Q: What chemical problem does this site pose for an antibody?

A: The target is a LytTR family DNA-binding domain-containing protein from Paenibacillus, possibly just one domain of it. The site spans strands, loops and a helical stretch, mixing aliphatic and aromatic side chains with a few charged ones. A binder has to cover the greasy parts without burying polar groups that have no partner. All structures and outcomes here are computed, so every statement about binding is a prediction from a modelled interface, not a measurement.

Q: Here are the sequences, numbered sequentially along each chain.

Target: MEIYGVGASADGKDIQKFDLMEDVEYIKVRNKIPVFHTTKGVFYQVVTLKQLEAWLYPYGFRKLDKTNLVNIAKITKVDYENRLVYFENGSYTTVSIYKLPELKKMLEERDDIL

Starting antibody: VH: QVQLVQSGAEVKKPGSSVKVSCKASGGSINDFIVSWVRQAPGQGLEWMGWIIPIFDITNYAQKFQGRVIITADESSNTAYMELNSLKSEDTAVYYCAKIDELFLMPPPKPPPSGEDIWGQGTMVTVSS VL: DIVLTQTPLSLPVSLGDQASISCRSSQSLLDSNGVNFLHWYLQKPGQSPKLLIYKASNRASGVPDRFSGSGSGTDFTLKISRVEAEDLGVYFCSQTHNFKKITFGAGTKLELK

How do they meet?

A: In CDR-H2, heavy W50 and I52 rest on target I15, while heavy I54, F55 and I57 together cover target V6, K13, I33 and Y44. In CDR-H3, heavy M105 meets target W55 and heavy P106 meets target M1. Light S32 and N33 hydrogen-bond to target E2, light F99 lies against target Y4 and I15, and light K100 forms a salt bridge with target D14.

Q: What happens with heavy F32→M + light N33→L?

A: Predicted binding is reduced, and the starting design stays the current lead. Heavy F32, in CDR-H1, only grazes target V46, whereas light N33, in CDR-L1, touches target M1 and hydrogen-bonds to the E2 backbone. Leucine's side chain cannot make that bond, which may matter, but the variant has no reliable placement and the mutations are not tested separately.

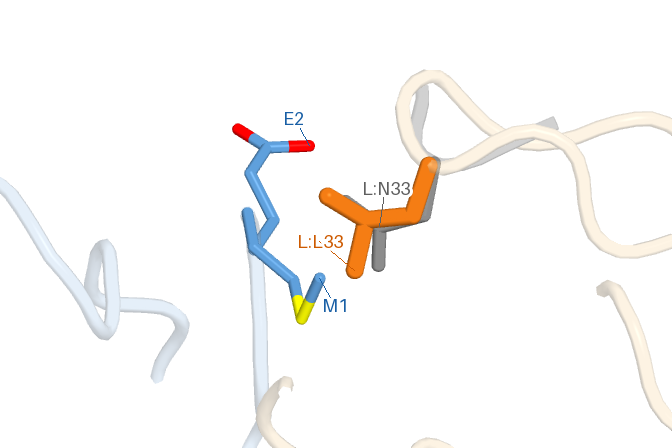
Light N33→L near target M1 and E2, overlaid on the earlier pose, with the old side chain gray, the new one orange and target residues blue. Throughout, dashed lines are the polar contacts of just the one model drawn; the text goes by what most predictions agree on, which may be fewer bonds.

Q: And heavy F103→L, in CDR-H3?

A: Predicted binding is essentially unchanged, so the mutation is not kept. The phenylalanine brushes target Y4 and I15, and leucine brushes only Y4. The ring seems to contribute little.

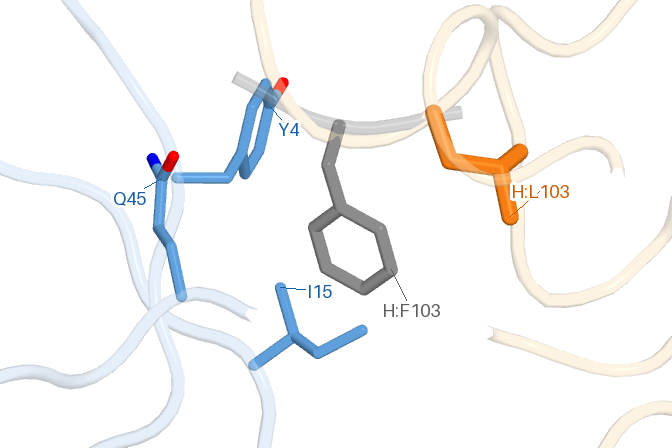
Heavy F103→L beside target Y4, I15 and Q45.

Q: How about heavy F103→Y + heavy L104→Y + light F99→W?

A: This variant comes out behind in the prediction and is dropped. The two heavy residues make only glancing contacts around target Y4, while light F99, in CDR-L3, sits firmly against Y4 and I15. Enlarging all three might crowd that area, but the model cannot place the variant with confidence.

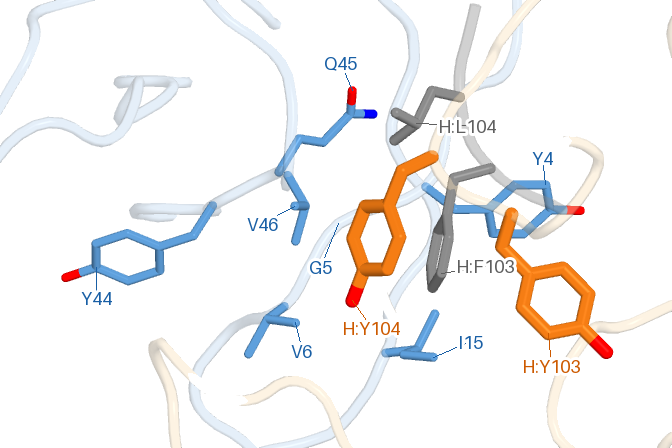
Heavy F103→Y and L104→Y with target residues including Y4, I15 and Q45.

Q: What does heavy D31→N + heavy F32→G do?

A: It gives a predicted loss and is set aside. Both CDR-H1 residues merely skim target V46, so their contacts do not explain the result, and no dependable pose emerges. Replacing a ring with glycine could loosen the loop itself.

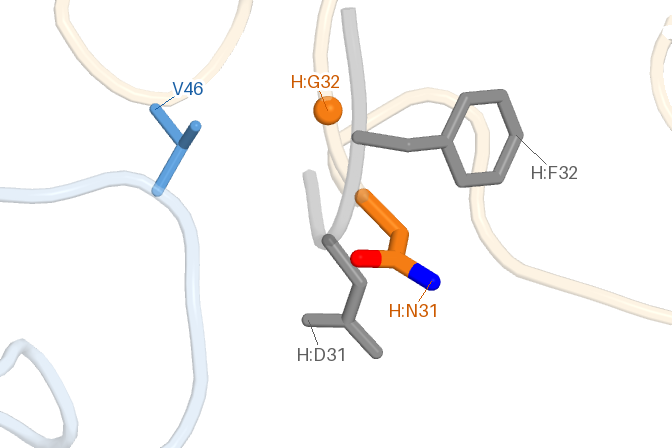
Heavy D31→N and F32→G near target V46.

Q: Suppose the mutations are heavy D31→Q + heavy P106→V.

A: The modelled interface improves, and this becomes the current lead. Heavy Q31 skims target V46 just as the aspartate does. Heavy position 106 gives up target M1 for a light touch on W55, and heavy M105 gains contact with target I3. Removing a proline may let CDR-H3 settle differently, though neither mutation can be credited alone.

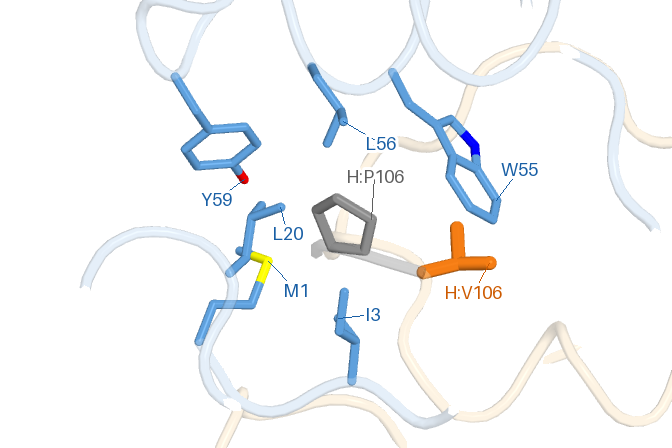
Heavy P106→V with target residues including M1, I3 and W55.

Q: What about heavy E101→W, in CDR-H3?

A: The predicted gain is large, and the variant takes over as the current lead. The glutamate has no steady partner on the target. Tryptophan lies against target G5, V6, I15, Q45, V46 and V47 and hydrogen-bonds to the Y4 backbone. A broad ring with an NH donor plausibly suits this largely nonpolar patch and its exposed backbone far better than a charge does. The gain comes despite heavy M105 losing target I3 and heavy P107 losing target Y59.

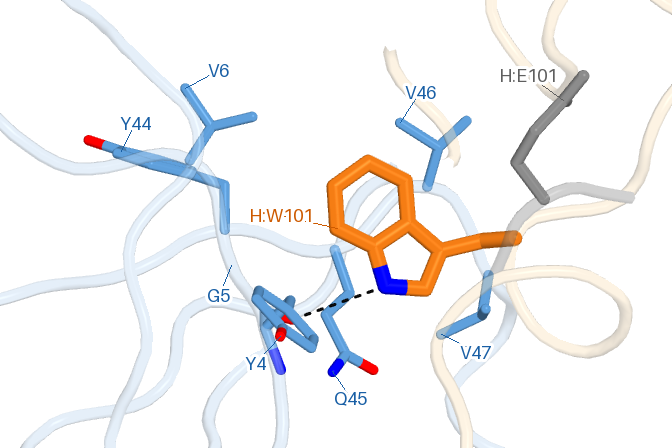
Heavy E101→W among target Y4, G5, V6 and Q45 to V47, with the old binder overlaid on the new pose.

Q: How does heavy W101→V + light S32→Y + light N33→Y fare?

A: It falls far behind in the prediction, with no trustworthy pose, and the current lead stands. Valine lacks the tryptophan's reach and its donor, and the tyrosines replace both small CDR-L1 residues that hydrogen-bond to target E2. Either change could be costly.

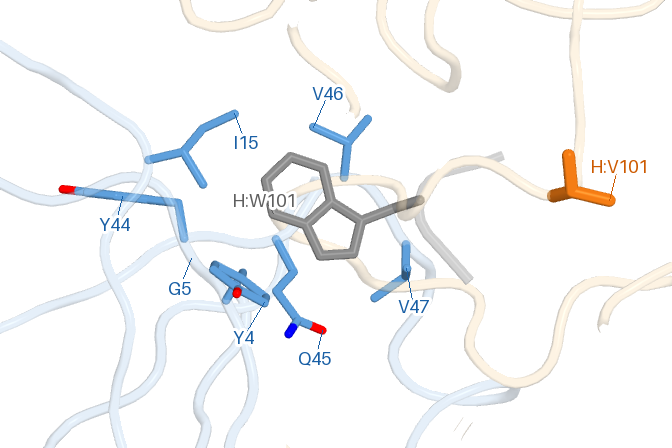
Heavy W101→V overlaid on the earlier pose, near target residues including Y4, G5, I15 and V46.

Q: And heavy V106→I?

A: Predicted binding holds about level, so valine stays. In the current lead it rests against target W55. Isoleucine makes only slight contact there, while heavy L102 picks up W55, so the changes may offset each other.

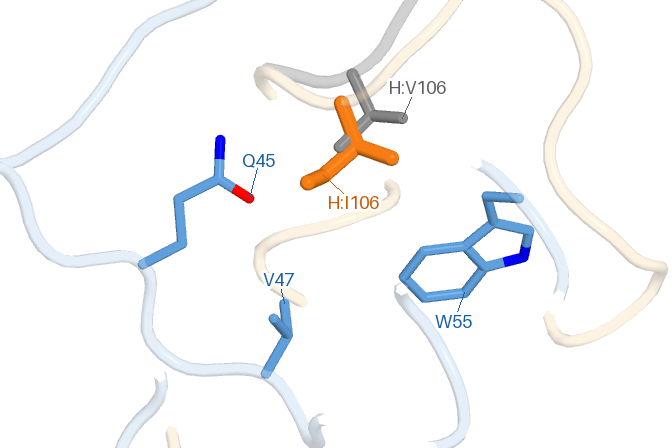
Heavy V106→I with target Q45, V47 and W55.

Q: What is the effect of heavy I52→D, in CDR-H2?

A: It is predicted to diminish binding sharply and is discarded. The isoleucine leans on target I15, and with aspartate the model finds no convincing arrangement. The likely cost is a carboxylate shedding water beside a nonpolar surface that offers it no partner.

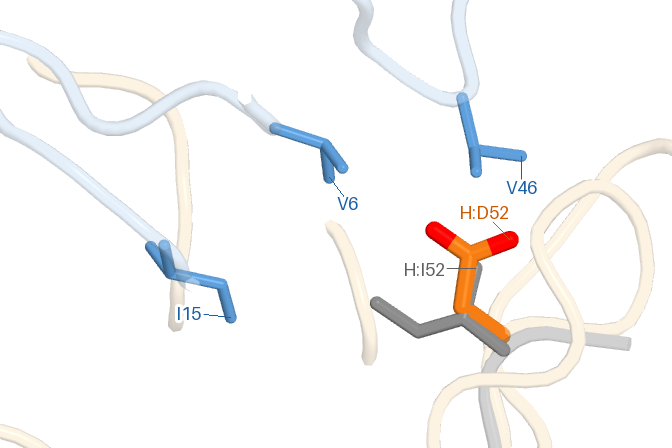
Heavy I52→D near target V6, I15 and V46.

Q: What follows from heavy Q31→F?

A: The prediction hardly moves, and glutamine is retained. Where glutamine grazes target V46, phenylalanine lies against K32, I33 and V46, and heavy F55 also gains V46. The contacts do not explain why this added coverage brings no benefit.

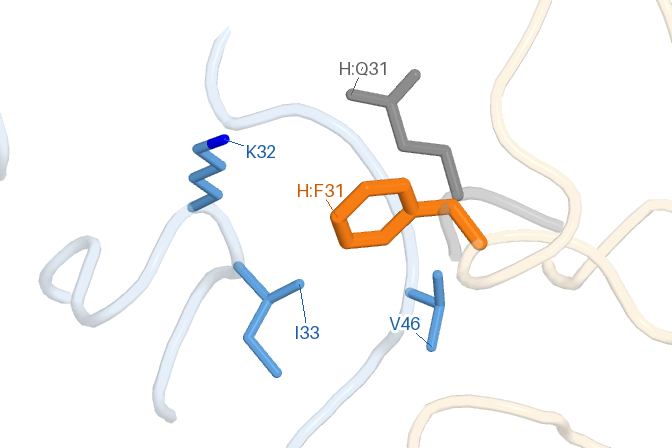
Heavy Q31→F beside target K32, I33 and V46.

Q: What about heavy F55→G + heavy W101→F + light K100→S?

A: The modelled interface deteriorates badly, and the variant, which cannot be reliably placed, is dropped. Glycine removes the ring covering target V6, K13, I33 and Y44. Phenylalanine at heavy 101 is smaller than tryptophan and lacks its donor, and serine cannot keep the salt bridge to target D14. Their separate costs are unknown.

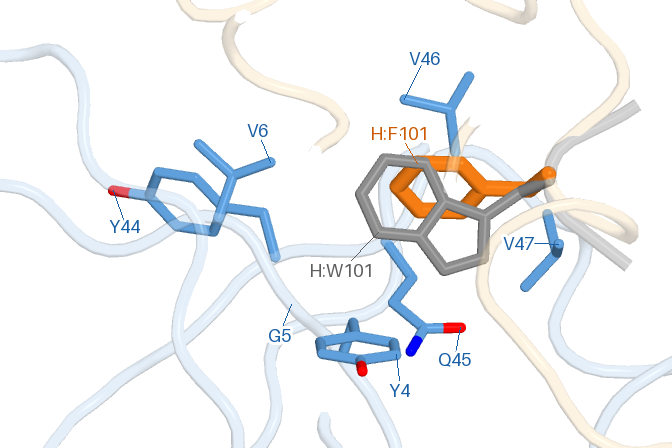
Heavy W101→F with target residues including Y4, G5, V6 and V46.

Q: How does heavy L102→F + heavy V106→G + light S32→R turn out?

A: Predicted binding is improved, making this the current lead. Heavy L102 touches target V47 and Q51, and phenylalanine extends that contact to L52 and W55 on the helix. Heavy G106 has no steady contact, so the ring may be taking over the valine's role at W55. Light R32 replaces a hydrogen bond to target E2 with a salt bridge, while light K100 loses its bridge to target D14. Both the ring and the new charge pair are plausible contributors, but neither is isolated.

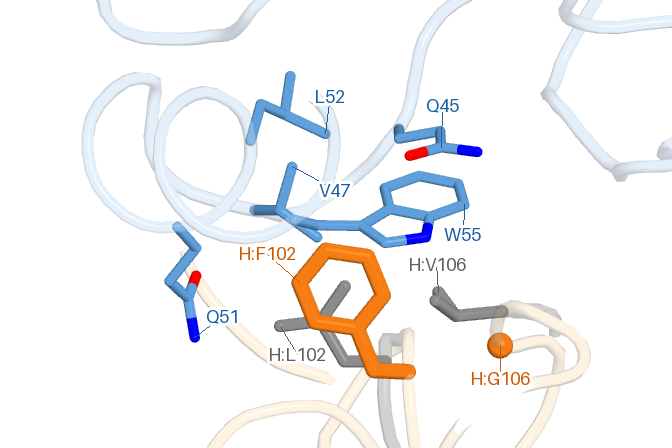
Heavy L102→F and V106→G with target Q45, V47, Q51, L52 and W55.

Q: And heavy F55→Q + light F99→M?

A: The result is a large predicted loss, and neither is kept. Heavy Q55 still touches target V6 and Y44 and adds hydrogen bonds to the G7 backbone and, through its own backbone, to K13, but it loses I33. Light M99 keeps target Y4 and I15. Light K100 regains target D14, yet heavy I57, F102 and P108 lose target V6, L52 and M1, respectively. This suggests that polar contacts do not make up for lost nonpolar fit, although either mutation could be responsible.

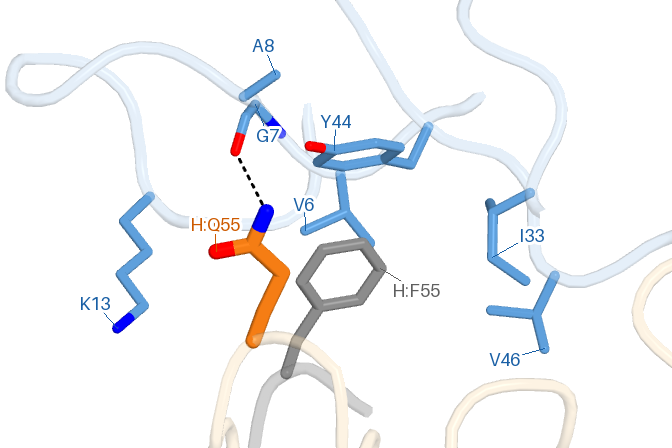
Heavy F55→Q with target residues including V6, G7, K13, I33 and Y44.

Q: What does heavy G106→P + heavy E115→F do?

A: Predicted binding is greatly reduced, leaving the current lead in place. Neither original CDR-H3 residue has a steady target contact and the variant's pose is uncertain, so contacts offer no explanation. Proline, present at this position in the starting design, may restrict the loop, or the new phenylalanine may disturb its base.

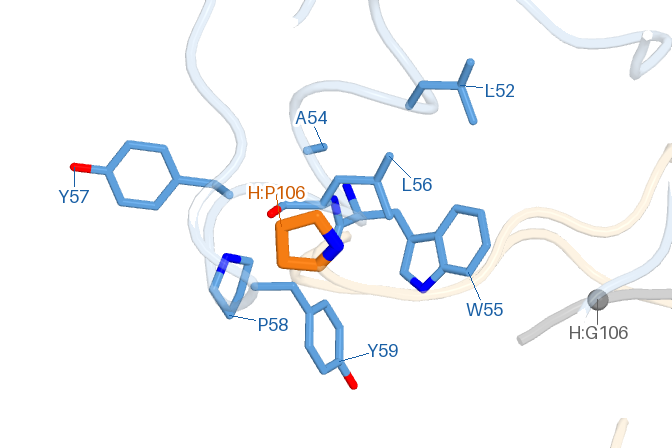
Heavy G106→P overlaid on the earlier pose, near target residues including L52, W55 and Y59.

Q: How about heavy M105→V?

A: It comes out about even in the prediction and is not adopted. In the current lead, the methionine lies against target Y4 and I15. The shorter valine keeps only Y4, but heavy I52 and W101 gain I15 and light K100 recovers its bridge to target D14, which may compensate.

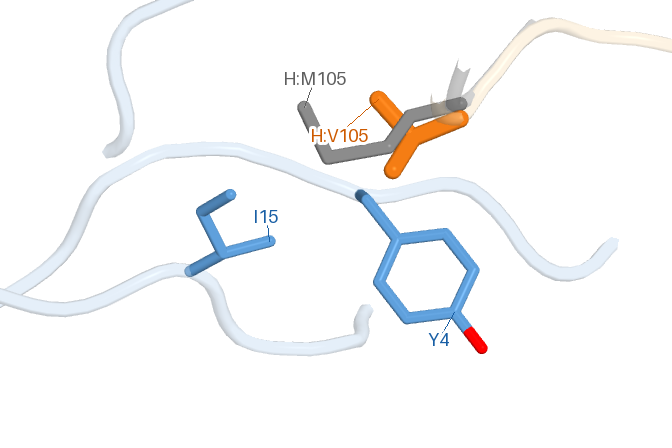
Heavy M105→V beside target Y4 and I15.

Q: What happens with heavy I52→F + heavy P107→V + light K100→Y?

A: The variant comes out far behind in the prediction and is not carried forward. Heavy F52 turns faint contacts with target I15 and V46 into firm ones and adds V6, while heavy V107 keeps the proline's contact with target W55. Light Y100 trades a faint contact with target D14 for contact with I15 and a hydrogen bond to its backbone. Heavy M105 also gains target W55, and light N33 gains close contact with target E2. However, heavy W101 loses target V6, heavy F102 loses L52 and heavy M105 loses I15. The new rings may be displacing better-fitting neighbours, though no single mutation can be blamed.

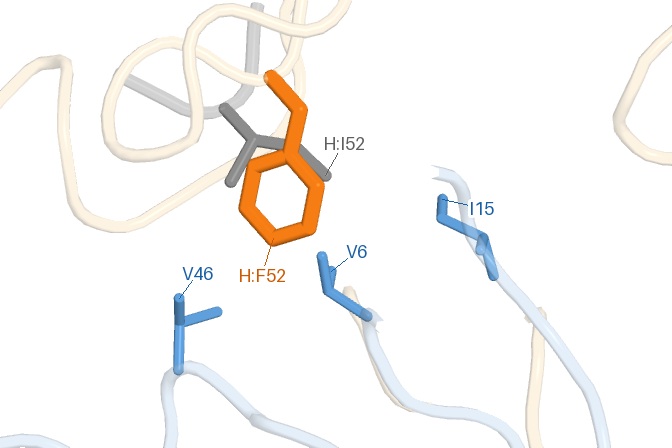
Heavy I52→F with target V6, I15 and V46.

Q: Which design is best overall?

A: The one carrying heavy D31→Q + heavy E101→W + heavy L102→F + heavy P106→G + light S32→R. Its modelled interface is confident, and its predicted binding is far better than the starting design's.

Its sequence is: VH: QVQLVQSGAEVKKPGSSVKVSCKASGGSINQFIVSWVRQAPGQGLEWMGWIIPIFDITNYAQKFQGRVIITADESSNTAYMELNSLKSEDTAVYYCAKIDWFFLMGPPKPPPSGEDIWGQGTMVTVSS VL: DIVLTQTPLSLPVSLGDQASISCRSSQSLLDRNGVNFLHWYLQKPGQSPKLLIYKASNRASGVPDRFSGSGSGTDFTLKISRVEAEDLGVYFCSQTHNFKKITFGAGTKLELK

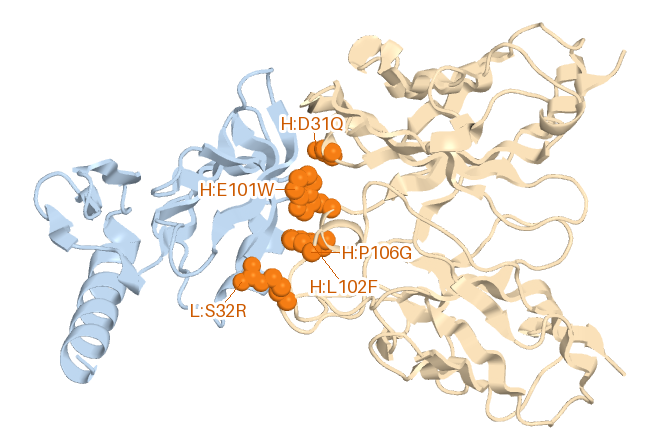
The whole final complex, with the target pale blue, the binder pale orange and side chains that differ from the start as orange spheres.

Q: What does this target want from a binder?

A: The predictions favor well-fitted nonpolar coverage. The clearest case is tryptophan at heavy 101, spanning target G5, V6 and Q45 to V47. They also favor phenylalanine at heavy 102 against the helix around target W55, and at heavy 55, flanked by heavy I54 and I57, over target V6, K13, I33 and Y44, though neither ring is tested alone. Light F99 and heavy M105 cover target Y4 and I15, and heavy P107 and P108 meet target W55 and M1. At target E2, the favored design offers a positive charge from light R32 and a backbone hydrogen bond from light N33.

Heavy 31, 103, 105 and 106 tolerate the single mutations tried, without a predicted gain. The predictions argue against an acidic residue at heavy 52 or 101 and, less directly, against shrinking heavy F55 or W101, replacing light N33 with a bulkier side chain, or crowding more rings around target I15.